# Single and Paired Swaps in an Antibody Fv Against a Bacterial DUF3237 Domain-Containing Protein

## Sequences and site

Target, a DUF3237 domain-containing protein from Bacteria: MDTFELVEFVEPALGEGAYFGGTESQVLGVFETEGEAVADGRARWKAFQASGSTDVAWWIVRVPGEDLARWIADGSNATERVLDLTTNTLVEVH

Starting antibody Fv, VH and VL: VH: EVQLVESGGDLVKPGGSLKLSCAASRFFIEIYGMSWVRQTPDKRLEWVATISHNGKRIYYPDSVKGRFTISRDNAKNTLYLQMSSLRSEDTAMYYCARDSNVGLEYWGQGTSVTVSS VL: DVVMTQTPLSLPVSLGDQASISCRSSQSLVDYYGNNRLHWYLQKPGQSPKVLMYKASNRASGVSDRFSGSGSGTDFTLKISRVEAEDLGVYFCSQSNRAPLTFGAGTKLELK

Modelled complex:
Amino acid sequence: MDTFELVEFVEPALGEGAYFGGTESQVLGVFETEGEAVADGRARWKAFQASGSTDVAWWIVRVPGEDLARWIADGSNATERVLDLTTNTLVEVH
Amino acid sequence: EVQLVESGGDLVKPGGSLKLSCAASRFFIEIYGMSWVRQTPDKRLEWVATISHNGKRIYYPDSVKGRFTISRDNAKNTLYLQMSSLRSEDTAMYYCARDSNVGLEYWGQGTSVTVSS
Amino acid sequence: DVVMTQTPLSLPVSLGDQASISCRSSQSLVDYYGNNRLHWYLQKPGQSPKVLMYKASNRASGVSDRFSGSGSGTDFTLKISRVEAEDLGVYFCSQSNRAPLTFGAGTKLELK
Repeated sequence: MDTFELVEFVEPALGEGAYFGGTESQVLGVFETEGEAVADGRARWKAFQASGSTDVAWWIVRVPGEDLARWIADGSNATERVLDLTTNTLVEVH
Repeated sequence: EVQLVESGGDLVKPGGSLKLSCAASRFFIEIYGMSWVRQTPDKRLEWVATISHNGKRIYYPDSVKGRFTISRDNAKNTLYLQMSSLRSEDTAMYYCARDSNVGLEYWGQGTSVTVSS
Repeated sequence: DVVMTQTPLSLPVSLGDQASISCRSSQSLVDYYGNNRLHWYLQKPGQSPKVLMYKASNRASGVSDRFSGSGSGTDFTLKISRVEAEDLGVYFCSQSNRAPLTFGAGTKLELK
């Protein structure tokens, strides 16, 4: 039975000459269902957008140990994307 | 296992152009920054370009700025390097790499570019 | 640009020896979060480079505990407690704190 982890990525607002690579990532939680993980991720995505932060942040949901994302939301974007299992690609959700 | 496979390296004359590709498998490049790094014949490593996960931040060293363009097609899970005005000094093995908080975490096997008359 | 200076450039060893490689930067590598943006890569003969250590002292996944990294700011050291044949190759340090990203010239670890 799979669990699902919510992972946050942050690139802080860059100072003069600073390199953005090596973004910080952290597991924010592990959930029994994909839906629970996505719901938490969606809440964080919306809170970030409301915060006025100049950092760059994005969130994914994945099964721990797998690099393929089931869901992604970017703090700079109005839409989220989900894994389409028939094409094995991320597609927009409206 | 995460894989990165570069292609498009060739022998070209000075002033020529070449487009390199890097196909990723078993992860979505949309999640990560991606970089190109080259290894010159003297075995030194030189960073060539970096592009953020969403393409909004792009960096080049002065040695290639204005001649090289990094791009990504997240839908195709592919990273590109368009090279123009090639010089003999651009002769190298070109690697793509996944850029993360652990540095250049995964590297491809490389594609060889030779710029010679 | 941040200049990365590795010493030595060549390090002849016998199997079982301890080895030590120095990397110095012309500027502090402490980032926004207080981490040292200094990484070590190993390139074995005929292979592409592979991350060995990240943020000075953290081993990458699958790296033997015979490897350790230390240092902060501008002065960093990689140590191998007991050299094995699989450790032979060229070691590069790299900084990812400021653009342009820069690498040391490499240290070739080779048998005497």

Every structure here is a computed model, and every outcome is a predicted shift in binding, not one observed at the bench. Residues are numbered sequentially along each chain.

The target's site combines strands with a glycine-rich loop. Target Tyr19 and Phe20 offer aromatic surface beside the loop glycines Gly17, Gly21 and Gly22. Acidic residues surround them: Glu11, Glu24, Asp67 and Asp74. Target Leu68, Ala69, Leu83 and Leu90 form a greasy patch, and Phe9, Trp58 and Ile60 form another.

In the starting model, VH Phe28 covers the leucine patch, VH Glu30 forms a salt bridge with target Arg81, and VH Arg57 forms one with target Glu11. VL Arg37 and Lys55 both pair with target Glu24, while CDR-L3 runs along Tyr19 and Gly17. In each round, a swap is judged against the incumbent, the best design so far.

## VH Asp99 to Ser

VH Asp99, in CDR-H3, hydrogen-bonds to target Tyr19 and to the backbone of Gly22. This round replaces it with serine.

Predicted binding is unchanged, and the incumbent stays. Ser99 makes no lasting contact with the target, probably because it is shorter and uncharged. Hydrogen bonds from VH Thr50 and the VL Asn97 backbone to Tyr19 also disappear, while VH Trp47 and VL Leu101 now rest against Phe20. The contacts do not fully explain why the result is level.

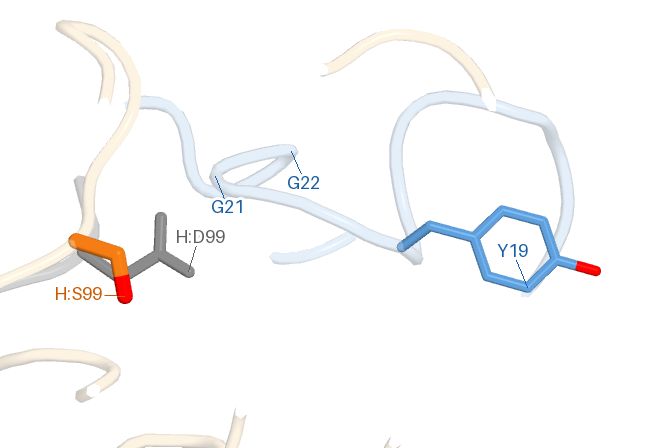
VH Asp99 to Ser, with the old side chain in gray, the new one in orange and target Tyr19, Gly21 and Gly22 in blue. The close-ups each come from a single predicted structure, whose polar contacts are dashed; the description keeps to bonds found in a majority of the models.

## VH Arg98 to Tyr

VH Arg98, the CDR-H3 neighbor of Asp99, only grazes target Asp67 in the incumbent. The swap is to tyrosine, which gives up the positive charge.

Again there is no clear predicted change, and the incumbent is kept. Tyr98 finds no stable partner on the target. VH Asp99 loses its bond to the Gly22 backbone, and VH His53 gains contact with Asp74. Arg98 touches so little in this model that losing its charge may simply cost little.

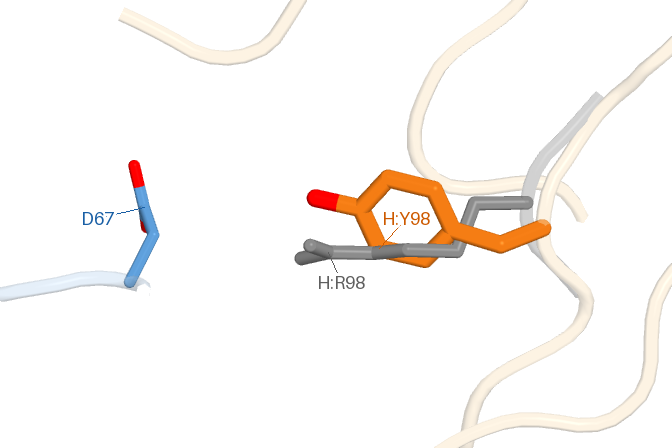
VH Arg98 to Tyr, near target Asp67.

## VH Gly33 to Ala with VH Asn101 to Asp

Two swaps arrive together. VH Gly33, in CDR-H1, has no lasting target contact. VH Asn101, in CDR-H3, pairs backbone to backbone with target Thr23 and lies against Glu24.

The round brings a plain predicted gain, and the double variant becomes the incumbent. Asp101 now hydrogen-bonds to target Ser25, both side chain and backbone, and touches Thr23 and Glu24. Ala33 still makes no lasting contact. The Ser25 bonds probably help, even with Asp101's negative charge close to that of Glu24, but the two swaps are not separated.

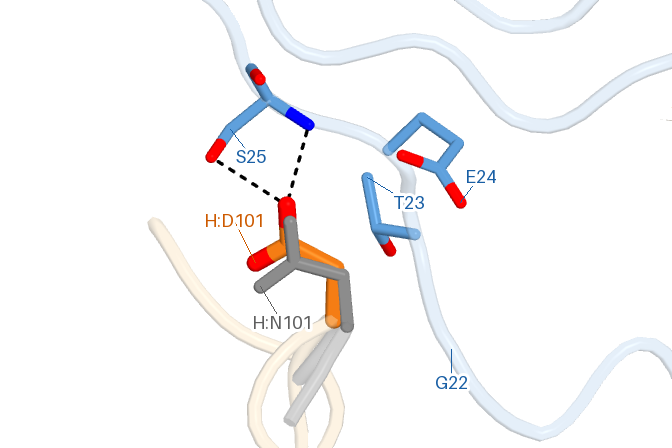
VH Asn101 to Asp, with target Gly22, Thr23, Glu24 and Ser25.

## VH Arg57 to Asp with VL Tyr33 to Arg

VH Arg57, in CDR-H2, holds a salt bridge with target Glu11. VL Tyr33, in CDR-L1, lies against target Pro12 and Glu24. One swap turns a positive charge negative, and the other introduces a positive charge.

Predicted binding is about level, so the incumbent stands. Asp57 now faces Glu11 with the same charge, while VL Arg33 forms a salt bridge with Glu24. A charge pair lost at one end and gained at the other may roughly cancel, though the pairing hides each swap's own effect.

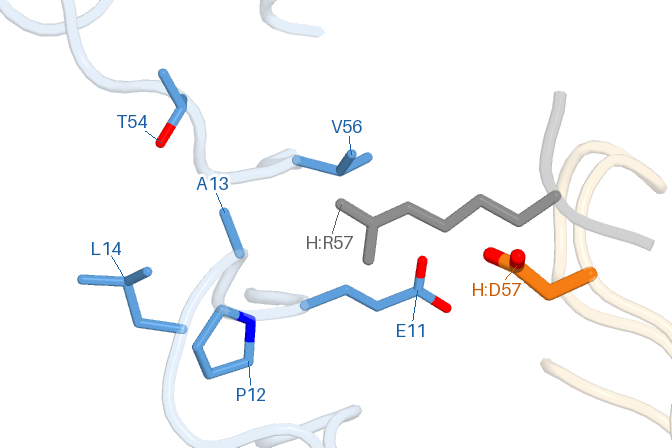
VH Arg57 to Asp, with target Glu11, Pro12, Ala13, Leu14, Thr54 and Val56.

## VH Asn54 to Ile

VH Asn54 sits in CDR-H2, where it brushes target Asp74 and Ser76. Isoleucine takes its place.

This is a predicted loss, and the incumbent remains. Ile54 brushes the same two residues. Elsewhere, VH Phe28 loses contact with Ala69, VH Glu30 with Ile72 and VH Thr50 with Tyr19. A likely reason is that a greasy side chain is a poor match for polar Asp74 and Ser76.

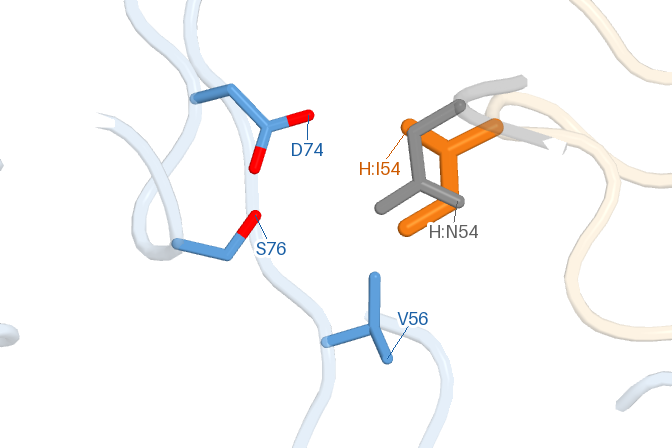
VH Asn54 to Ile, with target Val56, Asp74 and Ser76.

## VH Ser35 to Phe with VH Ser100 to Asp

VH Ser35, in CDR-H1, lies at the edge of target Tyr19. VH Ser100, in CDR-H3, skims Gly21 and Thr23. The first swap adds a large aromatic ring, the second a negative charge.

Predicted binding is reduced, and the incumbent carries on. Phe35 does gain contact with target Phe20 and Gly21, while Asp100 only skims Thr23 and Ser25. In exchange, VH Thr50 and Asp99 lose their contacts with Tyr19, and Asp101 loses its bond to the Ser25 backbone. The bulk of Phe35 may disturb these neighbors, but Asp100 could share the blame.

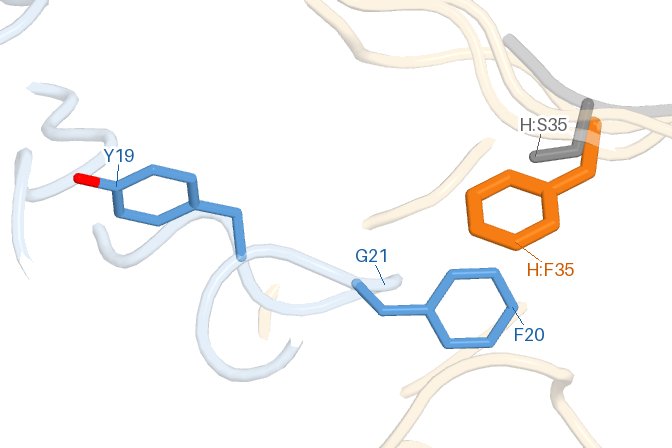
VH Ser35 to Phe, with target Tyr19, Phe20 and Gly21.

## VH Ile31 to Val

VH Ile31, in CDR-H1, nestles against target Phe9 and Ile60, and its backbone hydrogen-bonds to Trp58. Valine is slightly smaller and just as greasy.

The swap yields a predicted gain and becomes the incumbent. Val31 keeps every one of those contacts, and the only listed change is a lost bond from VL Arg37 to the Gly22 backbone. The contacts therefore do not explain the improvement; a slightly easier fit for the smaller side chain is one possibility.

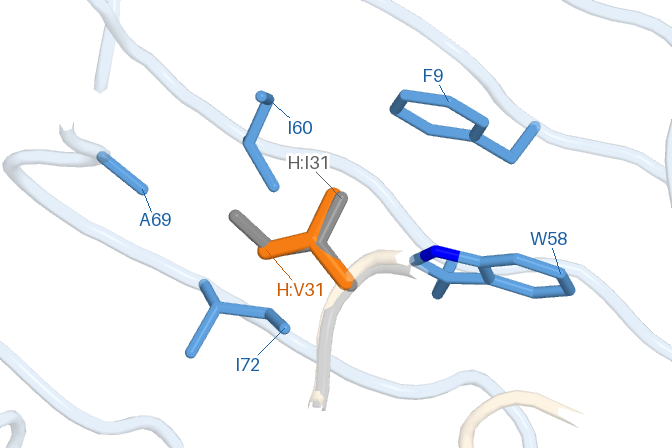
VH Ile31 to Val, with target Phe9, Trp58, Ile60, Ala69 and Ile72.

## VH Phe27 to Leu

VH Phe27 is at the start of CDR-H1, lightly touching target Asp67 and Leu68. Leucine keeps the greasy character but drops the ring.

A large predicted loss follows, and the incumbent is retained. Leu27 touches the same two residues just as lightly, and VH Tyr106 even gains a hydrogen bond to Asp67. Nothing in these contacts accounts for so large a drop.

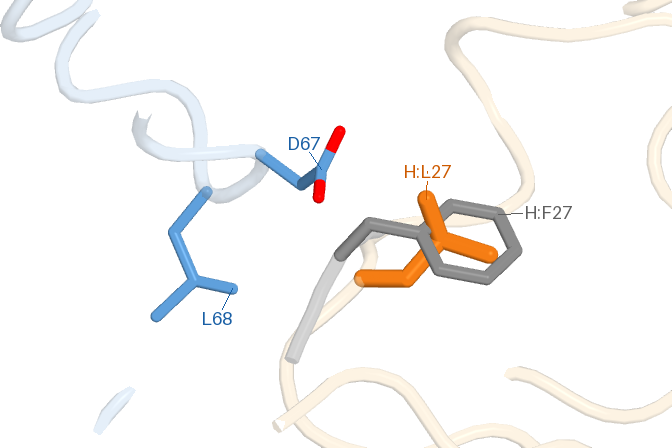
VH Phe27 to Leu, with target Asp67 and Leu68.

## VH Asn54 to Phe with VH Asp101 to Ala

VH Asn54 returns, this time changed to phenylalanine; it still only brushes target Val56, Asp74 and Ser76. Alongside it, VH Asp101, with its hydrogen bonds to Ser25, becomes alanine.

Predicted binding is greatly reduced, and the incumbent holds. Ala101 keeps contact with Glu24 and pairs through its backbone with Thr23, but its side chain cannot hydrogen-bond, so both Ser25 bonds are gone. Phe54 makes only light contact with Asp74 and Asn77. Losing the Ser25 bonds probably matters, though the share due to each swap is unknown.

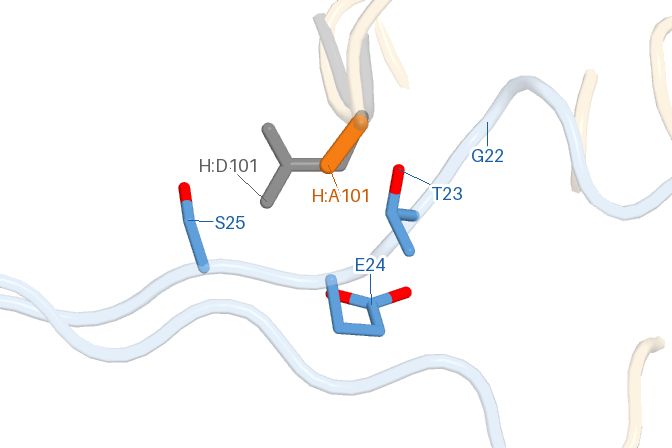
VH Asp101 to Ala, with target Gly22, Thr23, Glu24 and Ser25.

## VH Lys56 to Arg with VL Asp31 to Glu

VH Lys56, in CDR-H2, lightly touches target Ser76. VL Asp31, in CDR-L1, sits near Glu24, which carries the same negative charge. Each swap preserves charge and changes only size and shape.

Predicted binding is essentially unchanged, and the incumbent stays. Arg56 still grazes Ser76, and VL Glu31 still sits near Glu24. With both charges kept, a level result is unsurprising.

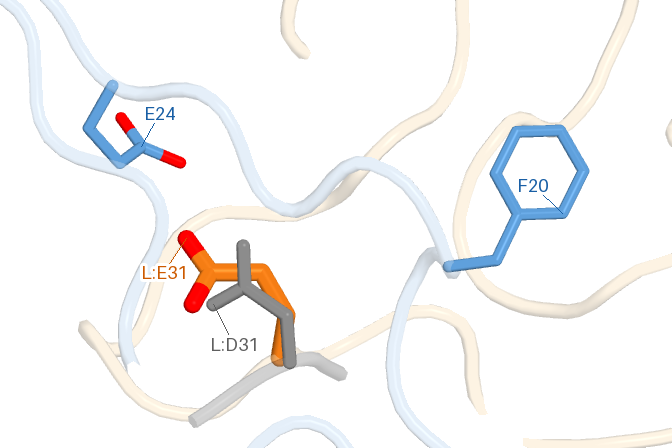
VL Asp31 to Glu, with target Phe20 and Glu24.

## VH Phe28 to Tyr with VH His53 to Phe

VH Phe28, in CDR-H1, covers target Leu68, Ala69, Leu83, Asn88, Thr89 and Leu90. VH His53, in CDR-H2, lies against Trp58 and hydrogen-bonds to Asp74. One swap adds a hydroxyl, and the other exchanges a polar ring for a greasy one.

The result is a large predicted loss, and the incumbent survives. Tyr28 keeps the greasy contacts and hydrogen-bonds to the backbone of Asn88. Phe53 touches Val56, Trp58 and Asp74, but its side chain cannot hydrogen-bond to Asp74. That missing bond is a plausible cause, although this round cannot separate the two swaps.

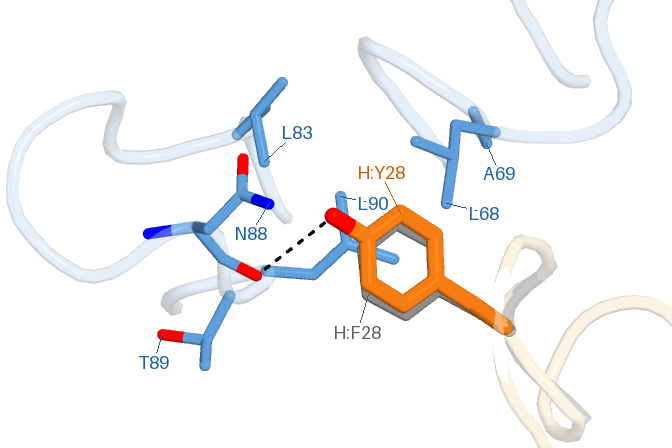
VH Phe28 to Tyr, with target Leu68, Ala69, Leu83, Asn88, Thr89 and Leu90.

## VH Phe28 to Gly

Here VH Phe28, still covering the same leucine-rich patch, changes alone, to glycine.

Predicted binding is reduced, though less severely than in the previous round, and the incumbent is unchanged. Gly28 has no side chain and makes no lasting contact, which probably leaves the greasy patch uncovered. A new hydrogen bond from VL Asn35 to Glu24 does not make up for it.

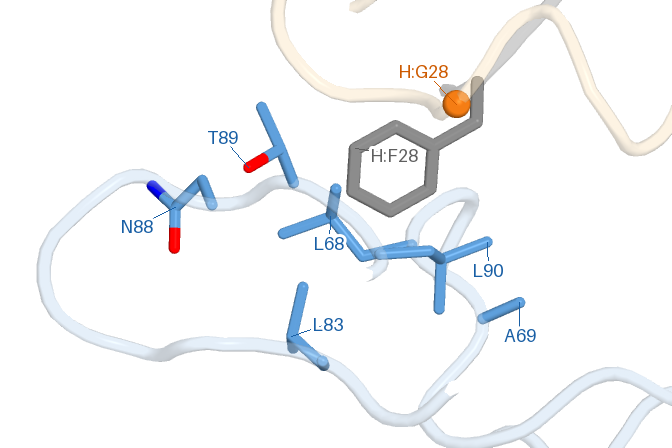
VH Phe28 to Gly, with target Leu68, Ala69, Leu83, Asn88, Thr89 and Leu90.

## VH His53 to Ala

VH His53 also gets a round of its own. Alanine replaces the side chain that touches target Trp58 and hydrogen-bonds to Asp74.

The predicted loss is large, and the incumbent stays in place. Ala53 still touches Trp58, and its backbone now hydrogen-bonds to Glu11, but the link to Asp74 is gone. The likely reason is that alanine has no polar side chain to offer Asp74.

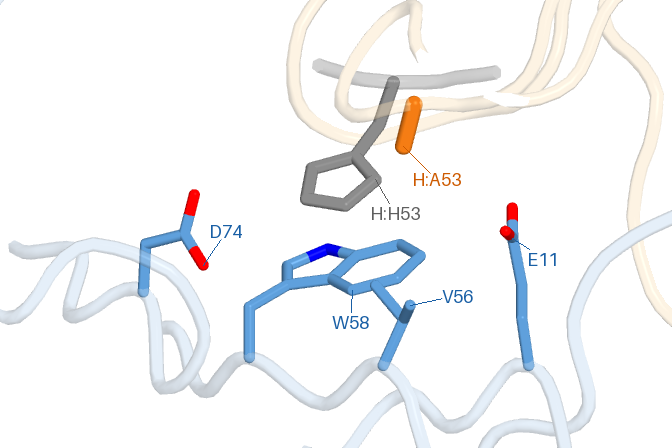
VH His53 to Ala, with target Glu11, Val56, Trp58 and Asp74.

## VH Phe27 to Tyr with VH Tyr32 to Asp

Both swaps fall in CDR-H1. VH Phe27 lightly touches target Asp67 and Leu68. VH Tyr32 lies against Phe9 and hydrogen-bonds to Arg62.

Predicted binding drops by a large margin, so the incumbent remains. Tyr27 touches what Phe27 did, while Asp32 merely grazes Phe9 and Trp58. VH Arg98 loses a salt bridge with Asp67, and VH Val31 loses contact with Phe9. Aspartate has no ring to set against Phe9, which may contribute, but the two swaps cannot be told apart.

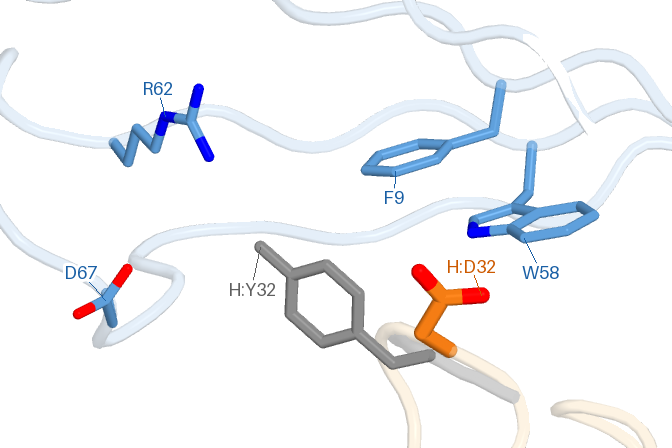
VH Tyr32 to Asp, with target Phe9, Trp58, Arg62 and Asp67.

## VL Tyr32 to Phe

VL Tyr32, in CDR-L1, rests against target Leu14. The swap to phenylalanine removes only the hydroxyl.

No real predicted change results, and the incumbent is kept. Phe32 has no lasting contact with the target, while VL Ala99 gains one with Tyr19. The touch on Leu14 seems to contribute little.

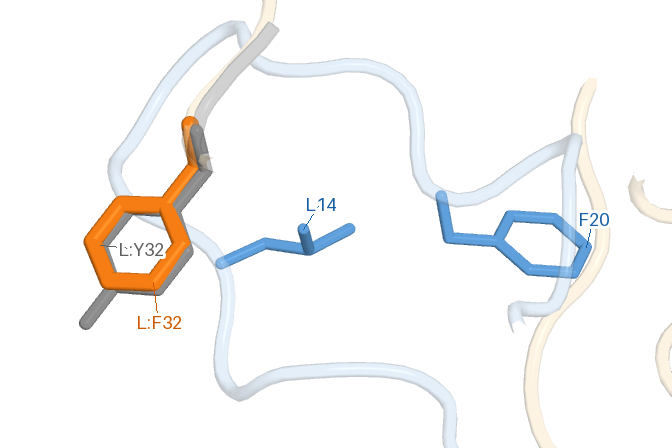
VL Tyr32 to Phe, with target Leu14 and Phe20.

## VH Thr50 to Val

VH Thr50, in CDR-H2, lies against target Tyr19 and hydrogen-bonds to it. Valine is similar in size but cannot make that bond through its side chain.

Predicted binding is improved, and this variant becomes the incumbent. Val50 touches both Tyr19 and Phe20. Around it, VH Ser35 now hydrogen-bonds to Tyr19, Trp47 rests against Tyr19, and Ala33 touches Gly21. A greasy side chain probably suits this aromatic pair, with Ser35 supplying a polar link.

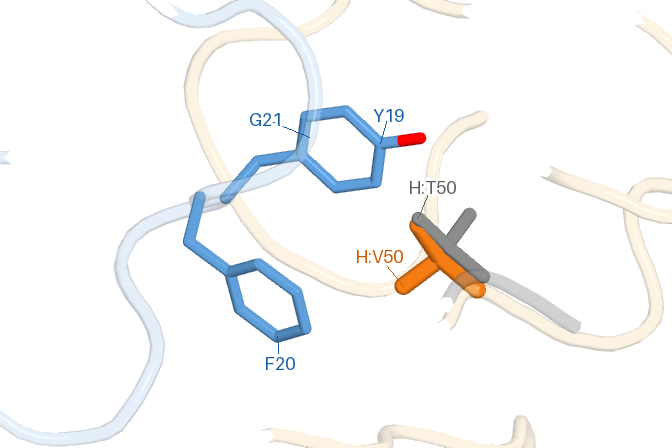
VH Thr50 to Val, with target Tyr19, Phe20 and Gly21.

## The final design

The last incumbent is the best design overall. It carries VH Gly33 to Ala, Asn101 to Asp, Ile31 to Val and Thr50 to Val, and shows a large predicted gain over the start.

Final antibody Fv, VH and VL: VH: EVQLVESGGDLVKPGGSLKLSCAASRFFIEVYAMSWVRQTPDKRLEWVAVISHNGKRIYYPDSVKGRFTISRDNAKNTLYLQMSSLRSEDTAMYYCARDSDVGLEYWGQGTSVTVSS VL: DVVMTQTPLSLPVSLGDQASISCRSSQSLVDYYGNNRLHWYLQKPGQSPKVLMYKASNRASGVSDRFSGSGSGTDFTLKISRVEAEDLGVYFCSQSNRAPLTFGAGTKLELK

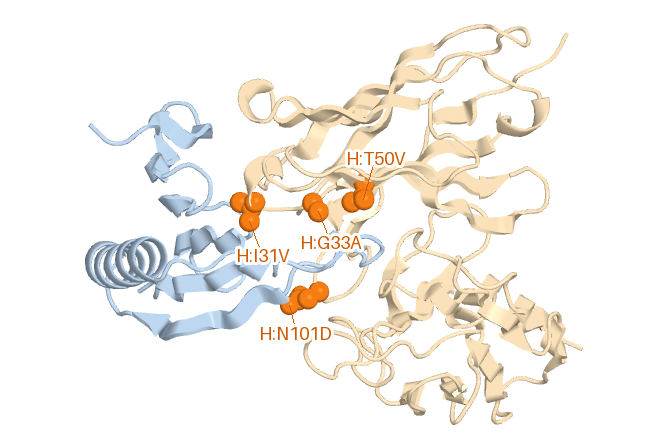
The whole final complex, with the target in pale blue, the binder in pale orange and the side chains that differ from the start as orange spheres.

## What this target wants from a binder

The predictions favor a greasy, aromatic CDR-H1. VH Phe28 should stay large and greasy to cover the leucine patch, since glycine there is a predicted loss. VH Phe27 is best left alone: leucine costs a great deal, and tyrosine appears only in a poor pair. At VH 31, a compact greasy valine is favored against target Phe9 and Ile60. VH Tyr32 is worth keeping, though its only test is confounded.

In CDR-H2, VH 53 needs a side chain that can hydrogen-bond to target Asp74, as histidine does. Alanine fails there alone in the predictions, and phenylalanine fares badly in a pair. Greasy residues at neighboring VH 54 are also best avoided; isoleucine loses alone, and phenylalanine loses in a pair. At VH 50, small, greasy valine suits target Tyr19 and Phe20, and keeping VH 35 as serine leaves room for a polar link to Tyr19.

In CDR-H3, aspartate at VH 101 is favored for its hydrogen bonds to target Ser25. Both tests there came with a second swap, so the support is suggestive rather than clean.

Other positions look more forgiving. VH Asp99 to Ser, VH Arg98 to Tyr and VL Tyr32 to Phe each leave predicted binding level, although the two CDR-H3 swaps were tried only on the starting design. Around acidic Glu11 and Glu24, positive side chains are the natural match, but the one round that moves such charges ends level and cannot rank them.